Designing a minibinder for Ciona macrophage migration inhibitory factor

A histidine, whose ring can both pack and form hydrogen bonds, stands out among the helical residues at this site on macrophage migration inhibitory factor from Ciona. Every structure and binding effect here is a model's prediction, not an experimental finding.

Target: MPEITIQTNVSSDKIASDLQEIVVELVSQHLNKPKANICVTVLTDLWMSFGESEEPCACCTVTSIVDFNAETCEKLAALLMPPLQKALGVSGTRFYLQFHEITAGIMGFQGTTVKVVRERKQSS

Starting binder, 86 residues: DFVRNIKRRLARQIRELLEEYGEDAVREMREFAREQGDEELFELVLAGDEMIDAISDTFLIFLLVRVRRWLRERRAAASGGGRRRR

Co-folded model of the target and the binder:
């Protein structure tokens, strides 16, 4: 159940109009997650700085029920960051990507947790 | 390896969509690729998987998203939808 949030000072009219679809495809392909389960939030025109500069920059967070470790995150960063840089128009030196692991028992969905939803599949 | 398999999957999805929707789809996507300076990469996608290592996964993802957007826009126009773009 991936959730992706992008925060940038880049103006919305300078970002590729298909950014959201690009993010969905990236996450679907590289985290092997169904597109129907992917939530994308893009916050543009933010007052941000990076390295004491207000030039174009971004901070992105991927939150998912995935075993994130240093090795897998290094691979994911190499796969996800270049296309995001291109789509946002930001330098790789002014762009952070964070990985937030969450468990199914603490992710709410449909008035319960994802853990409970997964356990109900046979009784539904 | 893992990345190569992702690239093959992406390229196959693109070719399947273009074959399903025919010459008009191919012509439009070639024009899109040419406008980006990527016509050679587009032709490699059409040629099959032998040169897949020369094609970036970034290009494949952007192309796939563009093909799907093009198809969605044609369906909206066919059903009497506006000329709005996303």
């Amino acid at each position: 159940m991936p959730e992706i949030t992008i925060q940038t000072n880049v103006s919305s009219d300078k970002i590729a109009s298909d950014l959201q679809e690009i993010v969905v495809e990236l996450v679907s392909q590289h985290l092997n997650k169904p597109k129907a389960n992917i939530c994308v939030t893009v916050l543009t025109d933010l007052w941000m700085s990076f390295g004491e500069s207000e030039e174009p920059c971004a901070c992105c967070t991927v939150t998912s029920i995935v075993d994130f470790n240093a090795e897998t995150c290094e691979k994911l960063a190499a796969l996800l960051m270049p296309p995001l840089q291109k789509a946002l128009g930001v330098s790789g030196t002014r762009f952070y990507l964070q990985f937030h692991e969450i468990t199914a028992g603490i992710m709410g969905f449909q008035g319960t947790t994802v853990k409970v939803v997964r356990e109900r599949k046979q009784s539904s | 390896d893992f990345v190569r398999n992702i690239k093959r999957r992406l390229a196959r999805q693109i070719r399947e969509l273009l074959e399903e929707y025919g010459e008009d789809a191919v012509r439009e996507m070639r024009e899109f690729a040419r406008e980006q300076g990527d016509e050679e990469l587009f032709e490699l996608v059409l040629a099959g998987d032998e040169m897949i290592d020369a094609i970036s996964d970034t290009f494949l993802i952007f192309l796939l998203v563009r093909v799907r957007r093009w198809l969605r826009e044609r369906r909206a126009a066919a059903s009497g939808g506006g000329r709005r773009r996303r």

That histidine is His30. Its site combines greasy residues (Ile22, Leu26, Leu79, Pro83) with polar ones (Glu21, Glu25, Gln29), and faces the binder's helices 1 and 4. Each candidate is built from and compared with the current lead, initially the starting binder. All replacements are in the binder; three-letter names denote target residues unless marked "binder".

1. Leucine 10, in helix 1, packs against Gln29. What follows from changing leucine 10 to glutamine? Result: The replacement is predicted to strengthen binding, and the candidate becomes the current lead. Glutamine still packs on Gln29, while binder Arg9 gains a hydrogen bond to that residue's backbone and binder Phe2 and Asp57 reach Lys75 and Leu79. The benefit may come from these indirect adjustments.

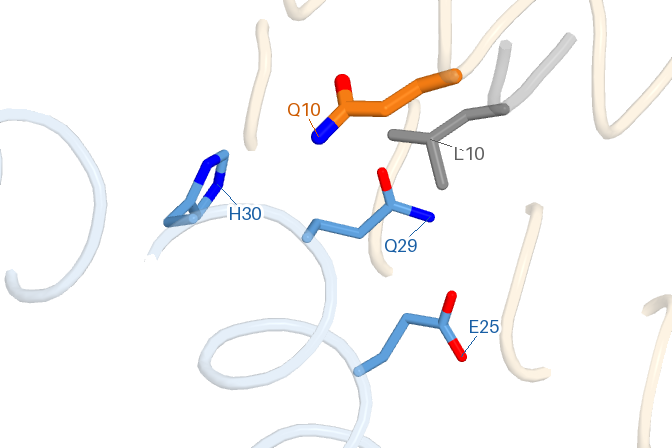
Leucine 10 to glutamine beside Glu25, Gln29 and His30, with the old side chain gray, the new one orange and target residues blue. Here and below, any dashes link polar atoms that lie close in one sampled model; the text follows the consensus of the predictions, so the two can differ.

2. Arginine 9 in helix 1 hydrogen-bonds to Gln29; in helix 4, isoleucine 61 touches Glu25, Leu26 and Gln29, and leucine 64 touches Glu25. What about arginine 9 to leucine, isoleucine 61 to leucine and leucine 64 to valine? Result: Binding is far less likely, by the model, which finds no reliable docking. Lost hydrogen bonds or altered packing could be responsible.

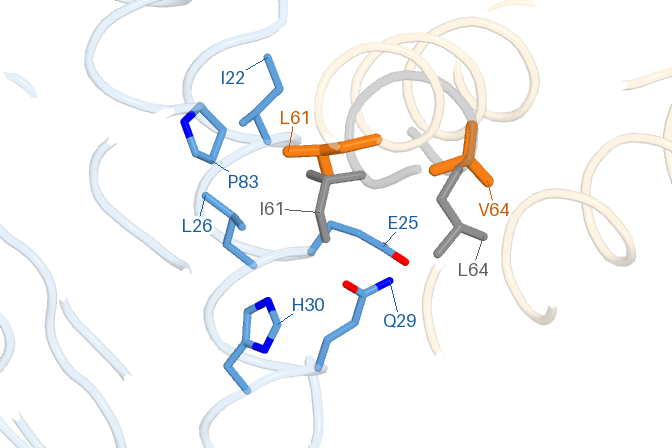
Isoleucine 61 to leucine and leucine 64 to valine, near Glu25, Leu26 and Gln29.

3. Phenylalanine 2 in helix 1 rests on Lys75 and Leu79; aspartate 57 in helix 4 hydrogen-bonds to His30 and touches Leu79. How do phenylalanine 2 to tryptophan and aspartate 57 to tyrosine fare? Result: The pair is predicted to strengthen binding greatly and becomes the current lead. Tryptophan keeps both contacts, while tyrosine packs on Leu26 and Leu79 and hydrogen-bonds to Gln29 and His30. A ring with a polar tip plausibly suits this mixed surface, though the credit cannot be divided.

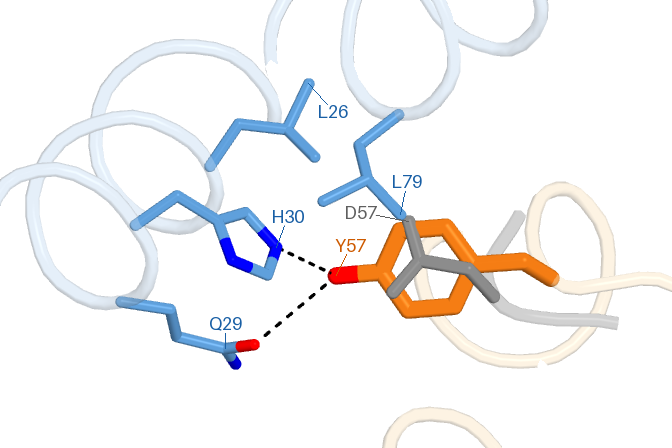
Aspartate 57 to tyrosine among Leu26, Gln29, His30 and Leu79.

4. Glutamine 13 in helix 1 grazes Glu25 and Gln29, leucine 64 touches Glu25, and arginine 69 in helix 4 touches Asp18 and salt-bridges Glu21. What of glutamine 13 to leucine, leucine 64 to lysine and arginine 69 to histidine? Result: The model predicts much weaker binding. Leucine makes no lasting contact, lysine pairs with Glu25, and histidine hydrogen-bonds to Ser17 and Glu21. The binder shifts, pulling binder Trp2 off Lys75 and Leu79, which may outweigh the new polar contacts.

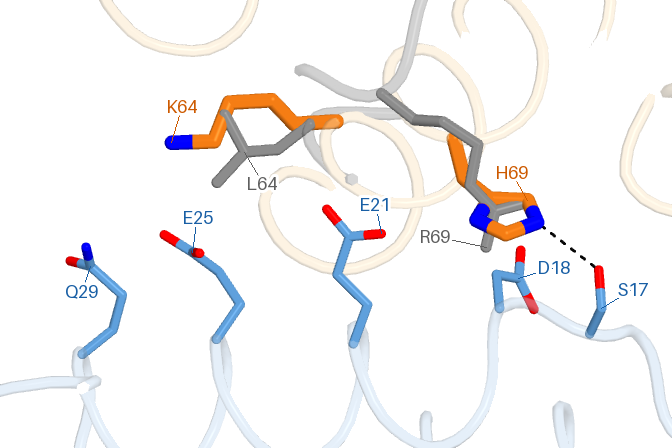
Arginine 69 to histidine and leucine 64 to lysine, near Ser17, Glu21 and Glu25.

5. Tryptophan 2 covers Lys75 and Leu79, arginine 9 now lacks a steady partner, and phenylalanine 62 in helix 4 touches Ile22, Pro83, Lys86 and Ala87. What happens with tryptophan 2 to methionine, arginine 9 to lysine and phenylalanine 62 to leucine? Result: Together they are predicted to be very harmful. Methionine keeps only Lys75, leucine keeps Ile22 and Lys86, and lysine stays unengaged. Reduced nonpolar coverage is a likely cause.

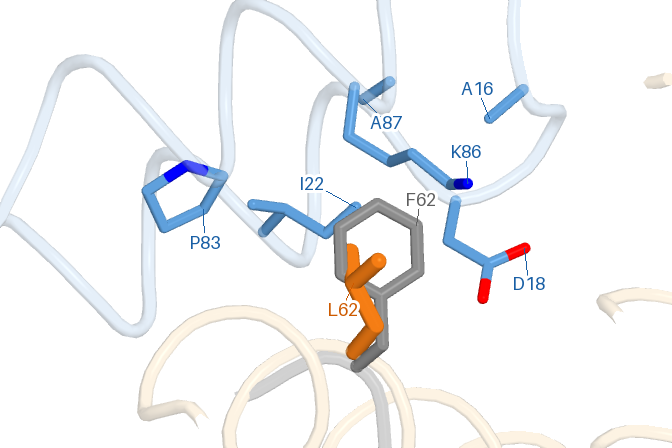
Phenylalanine 62 to leucine near Ile22, Pro83, Lys86 and Ala87.

6. In helix 4, isoleucine 61 touches Leu26, phenylalanine 62 lies between Ile22 and Pro83, and arginine 68 salt-bridges Glu25 near the like-charged Lys35. How do isoleucine 61 to lysine, phenylalanine 62 to histidine and arginine 68 to tyrosine perform? Result: The candidate is much less likely to bind, by the model, and its placement is uncertain. Putting polar groups against greasy residues while removing a salt bridge is probably costly.

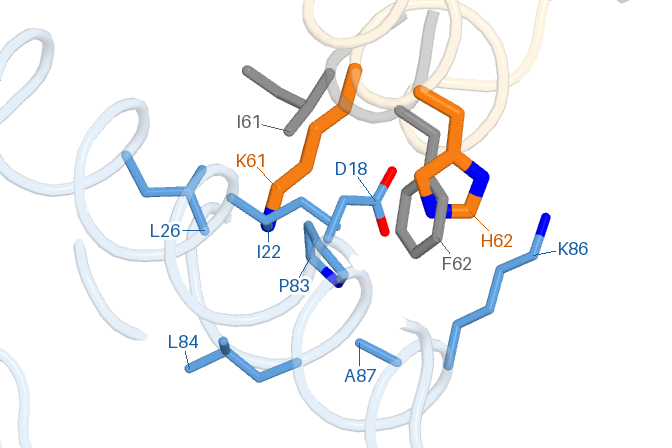
Phenylalanine 62 to histidine and isoleucine 61 to lysine near Ile22 and Leu26, superimposed on the earlier pose.

7. Tryptophan 2 and tyrosine 57 share Leu79, with tyrosine also contacting Leu26, Gln29 and His30. What comes of tryptophan 2 to methionine with tyrosine 57 to valine? Result: Predicted binding weakens sharply. Methionine holds no steady contact and valine only brushes His30, suggesting that these smaller side chains leave the Leu79 patch poorly covered.

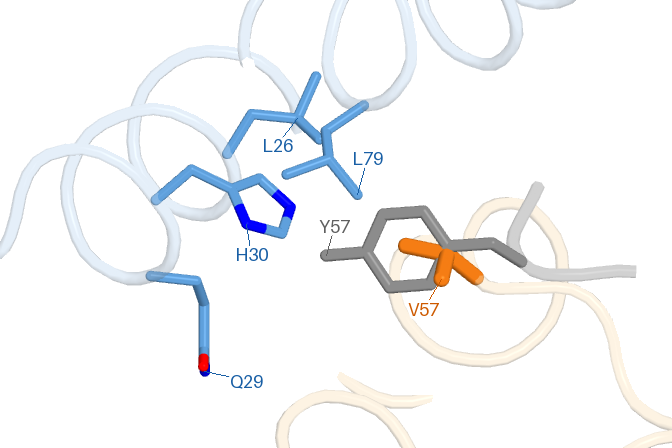
Tyrosine 57 to valine beside Leu26, Gln29, His30 and Leu79.

8. Phenylalanine 62 spans Ile22, Pro83, Lys86 and Ala87. What does phenylalanine 62 to serine do? Result: This is predicted to weaken binding. Serine scarcely reaches Ile22 and seems too small and polar to stand in for the ring.

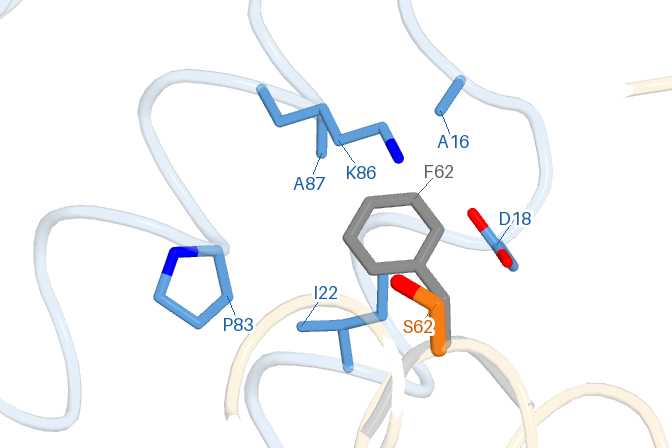
Phenylalanine 62 to serine near Ile22, Pro83 and Lys86.

9. Tyrosine 57 contacts Leu26, Gln29, His30 and Leu79, while arginine 69 meets Asp18 and Glu21. What about tyrosine 57 to arginine and arginine 69 to tyrosine? Result: The exchange is predicted to be very harmful, leaving no dependable pose. It would put charge beside two leucines and remove a partner for Glu21; either could matter.

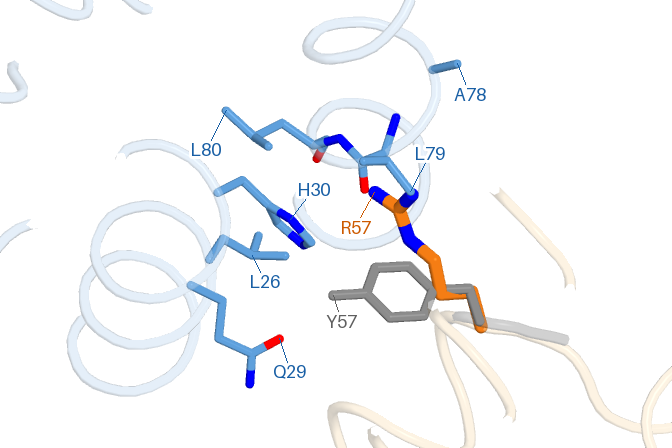
Tyrosine 57 to arginine near Leu26, His30 and Leu79, superimposed on the earlier pose.

10. Phenylalanine 62 still touches Ile22, Pro83, Lys86 and Ala87. How does phenylalanine 62 to leucine fare alone? Result: Binding is predicted to weaken. Leucine retains Ile22 and Lys86 but misses the other two, so its shorter reach is a plausible cost in this design.

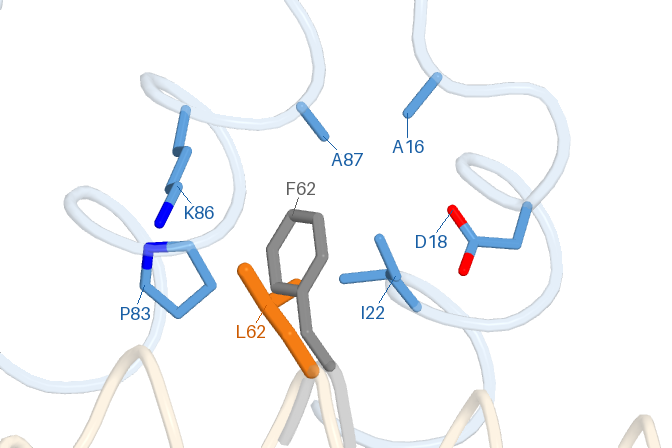
Phenylalanine 62 to leucine beside Ile22, Pro83, Lys86 and Ala87.

11. Phenylalanine 62 covers that same patch, and leucine 64 leans on Glu25. What follows from phenylalanine 62 to alanine with leucine 64 to isoleucine? Result: The model rates binding less likely. Isoleucine preserves the Glu25 contact, but alanine touches nothing consistently, making lost packing the likelier explanation.

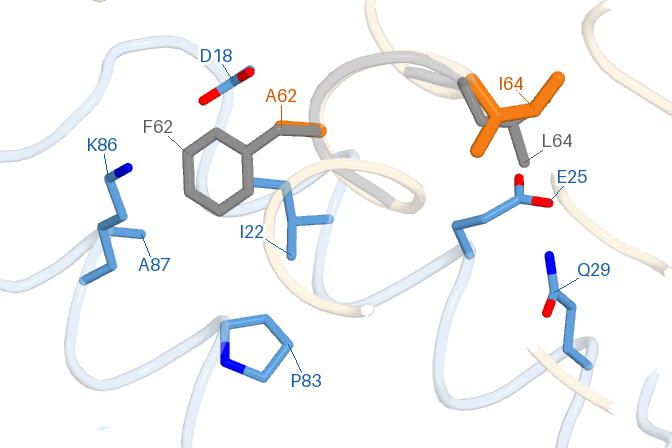
Phenylalanine 62 to alanine and leucine 64 to isoleucine, near Ile22, Glu25 and Pro83.

12. Along helix 4, tyrosine 57 hydrogen-bonds to Gln29 and His30, phenylalanine 62 covers Ile22, and valine 65 touches Asp18, Glu21 and Ile22. What of tyrosine 57 to phenylalanine, phenylalanine 62 to glutamate and valine 65 to alanine? Result: Much weaker binding is predicted, with no trustworthy arrangement. The missing hydroxyl, a charge against greasy surface and reduced bulk could each contribute.

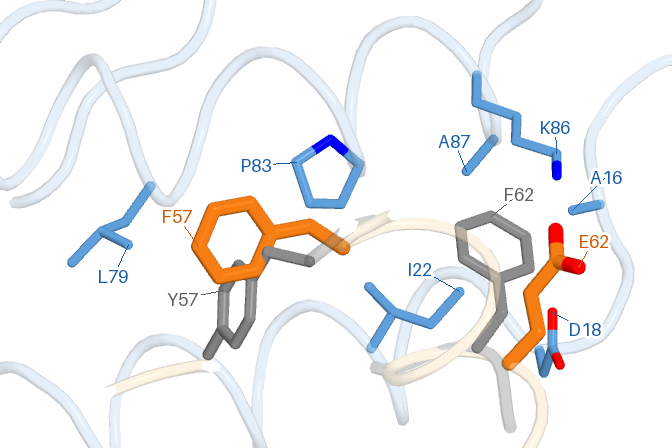
Phenylalanine 62 to glutamate and tyrosine 57 to phenylalanine near Ile22, Leu79 and Pro83, superimposed on the earlier pose.

13. Glutamine 10 hydrogen-bonds to Gln29, glycine 37 lies in a loop without steady target contact, and phenylalanine 62 spans Ile22 to Ala87. How do glutamine 10 to leucine, glycine 37 to aspartate and phenylalanine 62 to leucine fare? Result: The combination is predicted to be helpful and becomes the current lead. The leucines pack on Gln29 and on Ile22 and Lys86, respectively; aspartate stays unengaged. Binder Gln13 now hydrogen-bonds to Gln29, and binder Tyr57 trades Leu26 and Gln29 for Pro83 and the Leu79 backbone. The contacts do not fully explain the gain, but candidates 1 and 10 suggest that both leucines' effects depend on context.

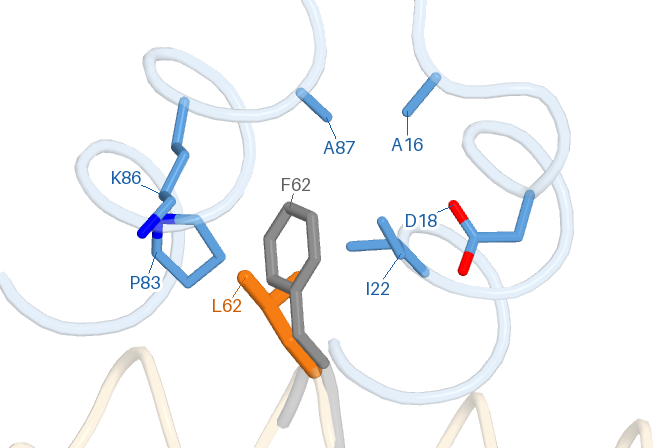
Phenylalanine 62 to leucine among Ile22, Pro83, Lys86 and Ala87.

14. Tryptophan 2 touches Lys75 and Leu79, valine 65 touches Asp18, Glu21, Ile22 and Glu25, and arginine 69 engages Ser17 and Glu21. What about tryptophan 2 to tyrosine, valine 65 to methionine and arginine 69 to tyrosine? Result: These are predicted to weaken binding greatly. The binder moves: binder Tyr2 turns to His30, methionine loses Asp18, and binder Tyr69 merely skims Ser17. Loosening both ends of the interface may be responsible.

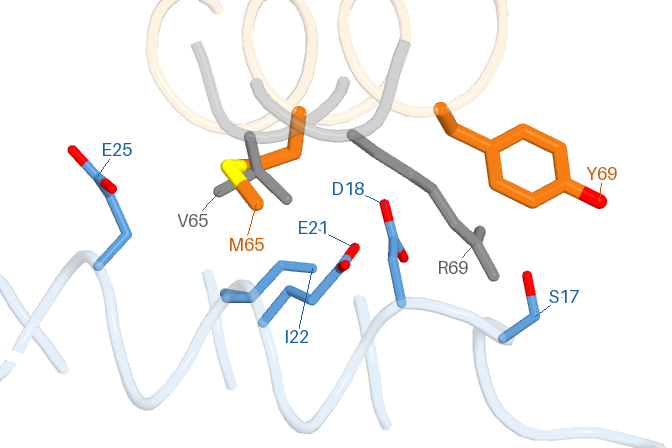
Valine 65 to methionine and arginine 69 to tyrosine, near Ser17, Glu21 and Ile22.

15. Leucine 10 rests on Gln29; tyrosine 57 packs on His30, Leu79 and Pro83 and hydrogen-bonds to His30 and the Leu79 backbone. What happens with leucine 10 to isoleucine and tyrosine 57 to phenylalanine? Result: Binding becomes far less likely, by the model. Isoleucine hardly reaches Gln29. Phenylalanine keeps the packing and adds Leu26 but loses both hydrogen bonds, suggesting that the hydroxyl matters, though this pair cannot isolate it.

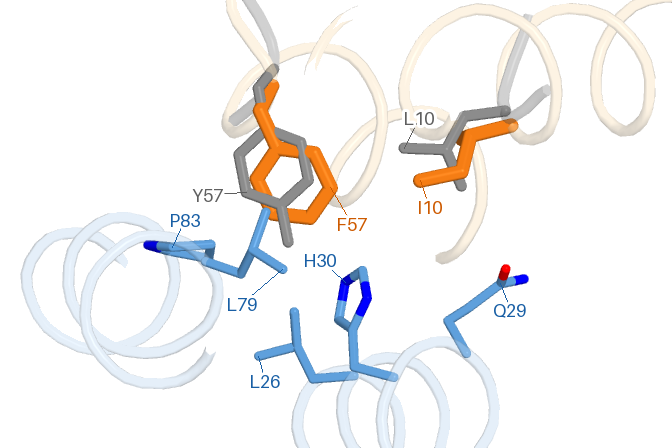
Tyrosine 57 to phenylalanine and leucine 10 to isoleucine, near Gln29, His30 and Leu79.

16. Tyrosine 57 contacts His30, Leu79 and Pro83. What does tyrosine 57 to asparagine do? Result: This single replacement is predicted to be very harmful. Asparagine keeps both hydrogen bonds and touches Leu79, but packing on His30 and Pro83 disappears. Hydrogen bonding apparently cannot compensate for the missing ring.

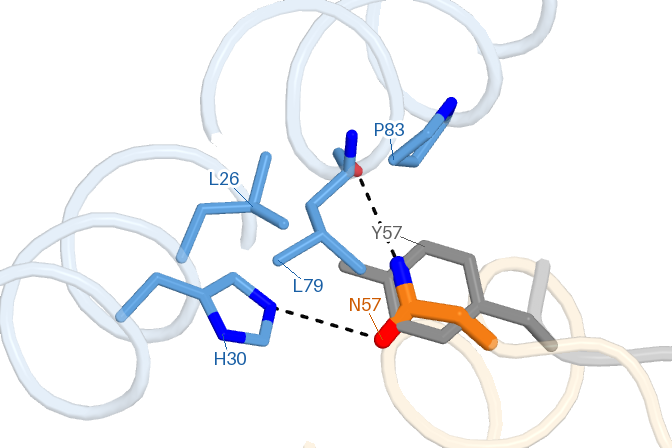
Tyrosine 57 to asparagine beside Leu26, His30, Leu79 and Pro83.

17. Glutamine 13 hydrogen-bonds to Gln29, leucine 64 touches Glu25, and arginine 72 in helix 4 salt-bridges Glu21. How do glutamine 13 to leucine, leucine 64 to proline and arginine 72 to lysine perform? Result: Predicted binding falls steeply, and the model cannot place the binder reliably. Proline may disrupt helix 4, while leucine cannot supply glutamine's hydrogen bond.

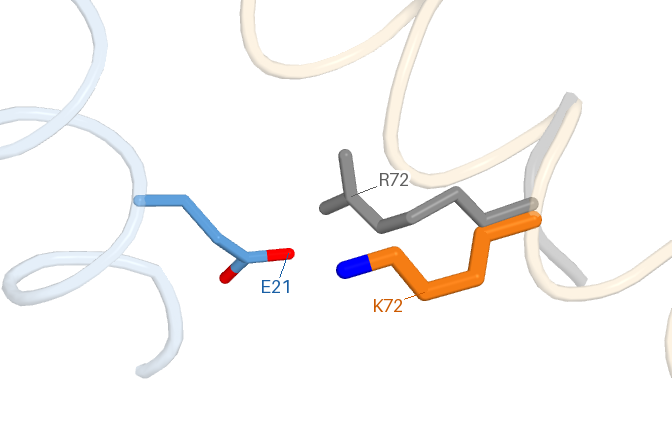
Arginine 72 to lysine near Glu21, superimposed on the earlier pose.

18. Arginine 9 brushes Gln29 and His30, leucine 10 touches Gln29, and isoleucine 61 packs on Leu26 and Pro83. What of arginine 9 to lysine, leucine 10 to arginine and isoleucine 61 to alanine? Result: The set is predicted to weaken binding severely, with no convincing docking. Alanine may leave a gap over Leu26, and arginine may fit poorly beside Gln29.

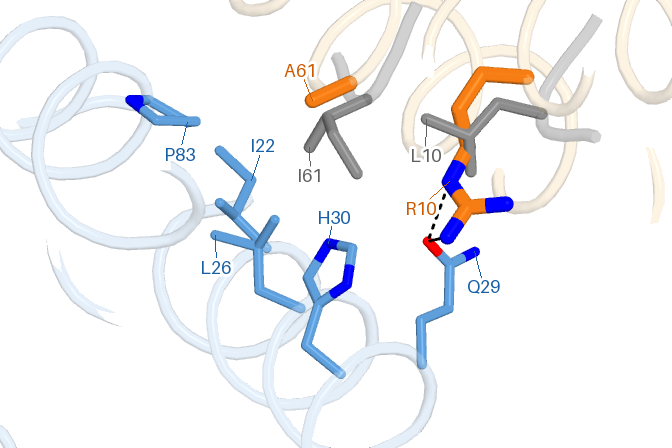
Isoleucine 61 to alanine and leucine 10 to arginine, near Leu26, Gln29 and Pro83.

Candidate 13 is the best overall, with a confidently modelled interface and much stronger predicted binding than the start. It carries binder Trp2, Asp37, Tyr57 and Leu62, with position 10 restored to leucine.

Final binder: DWVRNIKRRLARQIRELLEEYGEDAVREMREFAREQDDEELFELVLAGDEMIDAISYTFLILLLVRVRRWLRERRAAASGGGRRRR

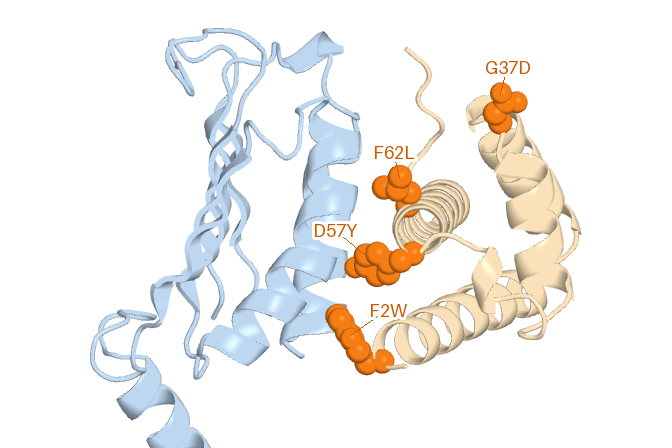
The final complex, target pale blue and binder pale orange, with side chains that differ from the start as orange spheres.

The predictions favor tyrosine at binder position 57, combining ring packing with hydrogen bonds around His30 and Leu79, and tryptophan at 2 over Lys75 and Leu79. Along helix 4, they favor isoleucine at 61 against Leu26 and Pro83, a sizeable nonpolar residue at 62 against Ile22 and Lys86, and leucine and valine at 64 and 65 beside Glu25. Arginines at 68, 69 and 72 complement Glu25 and Glu21, while Gln29 accepts leucine or glutamine at 10, depending on context. Many of these preferences rest on combined replacements. The predictions argue against shrinking 57 or 62 to a small side chain, placing charges on the greasy patches, stripping the arginines, or putting proline in helix 4.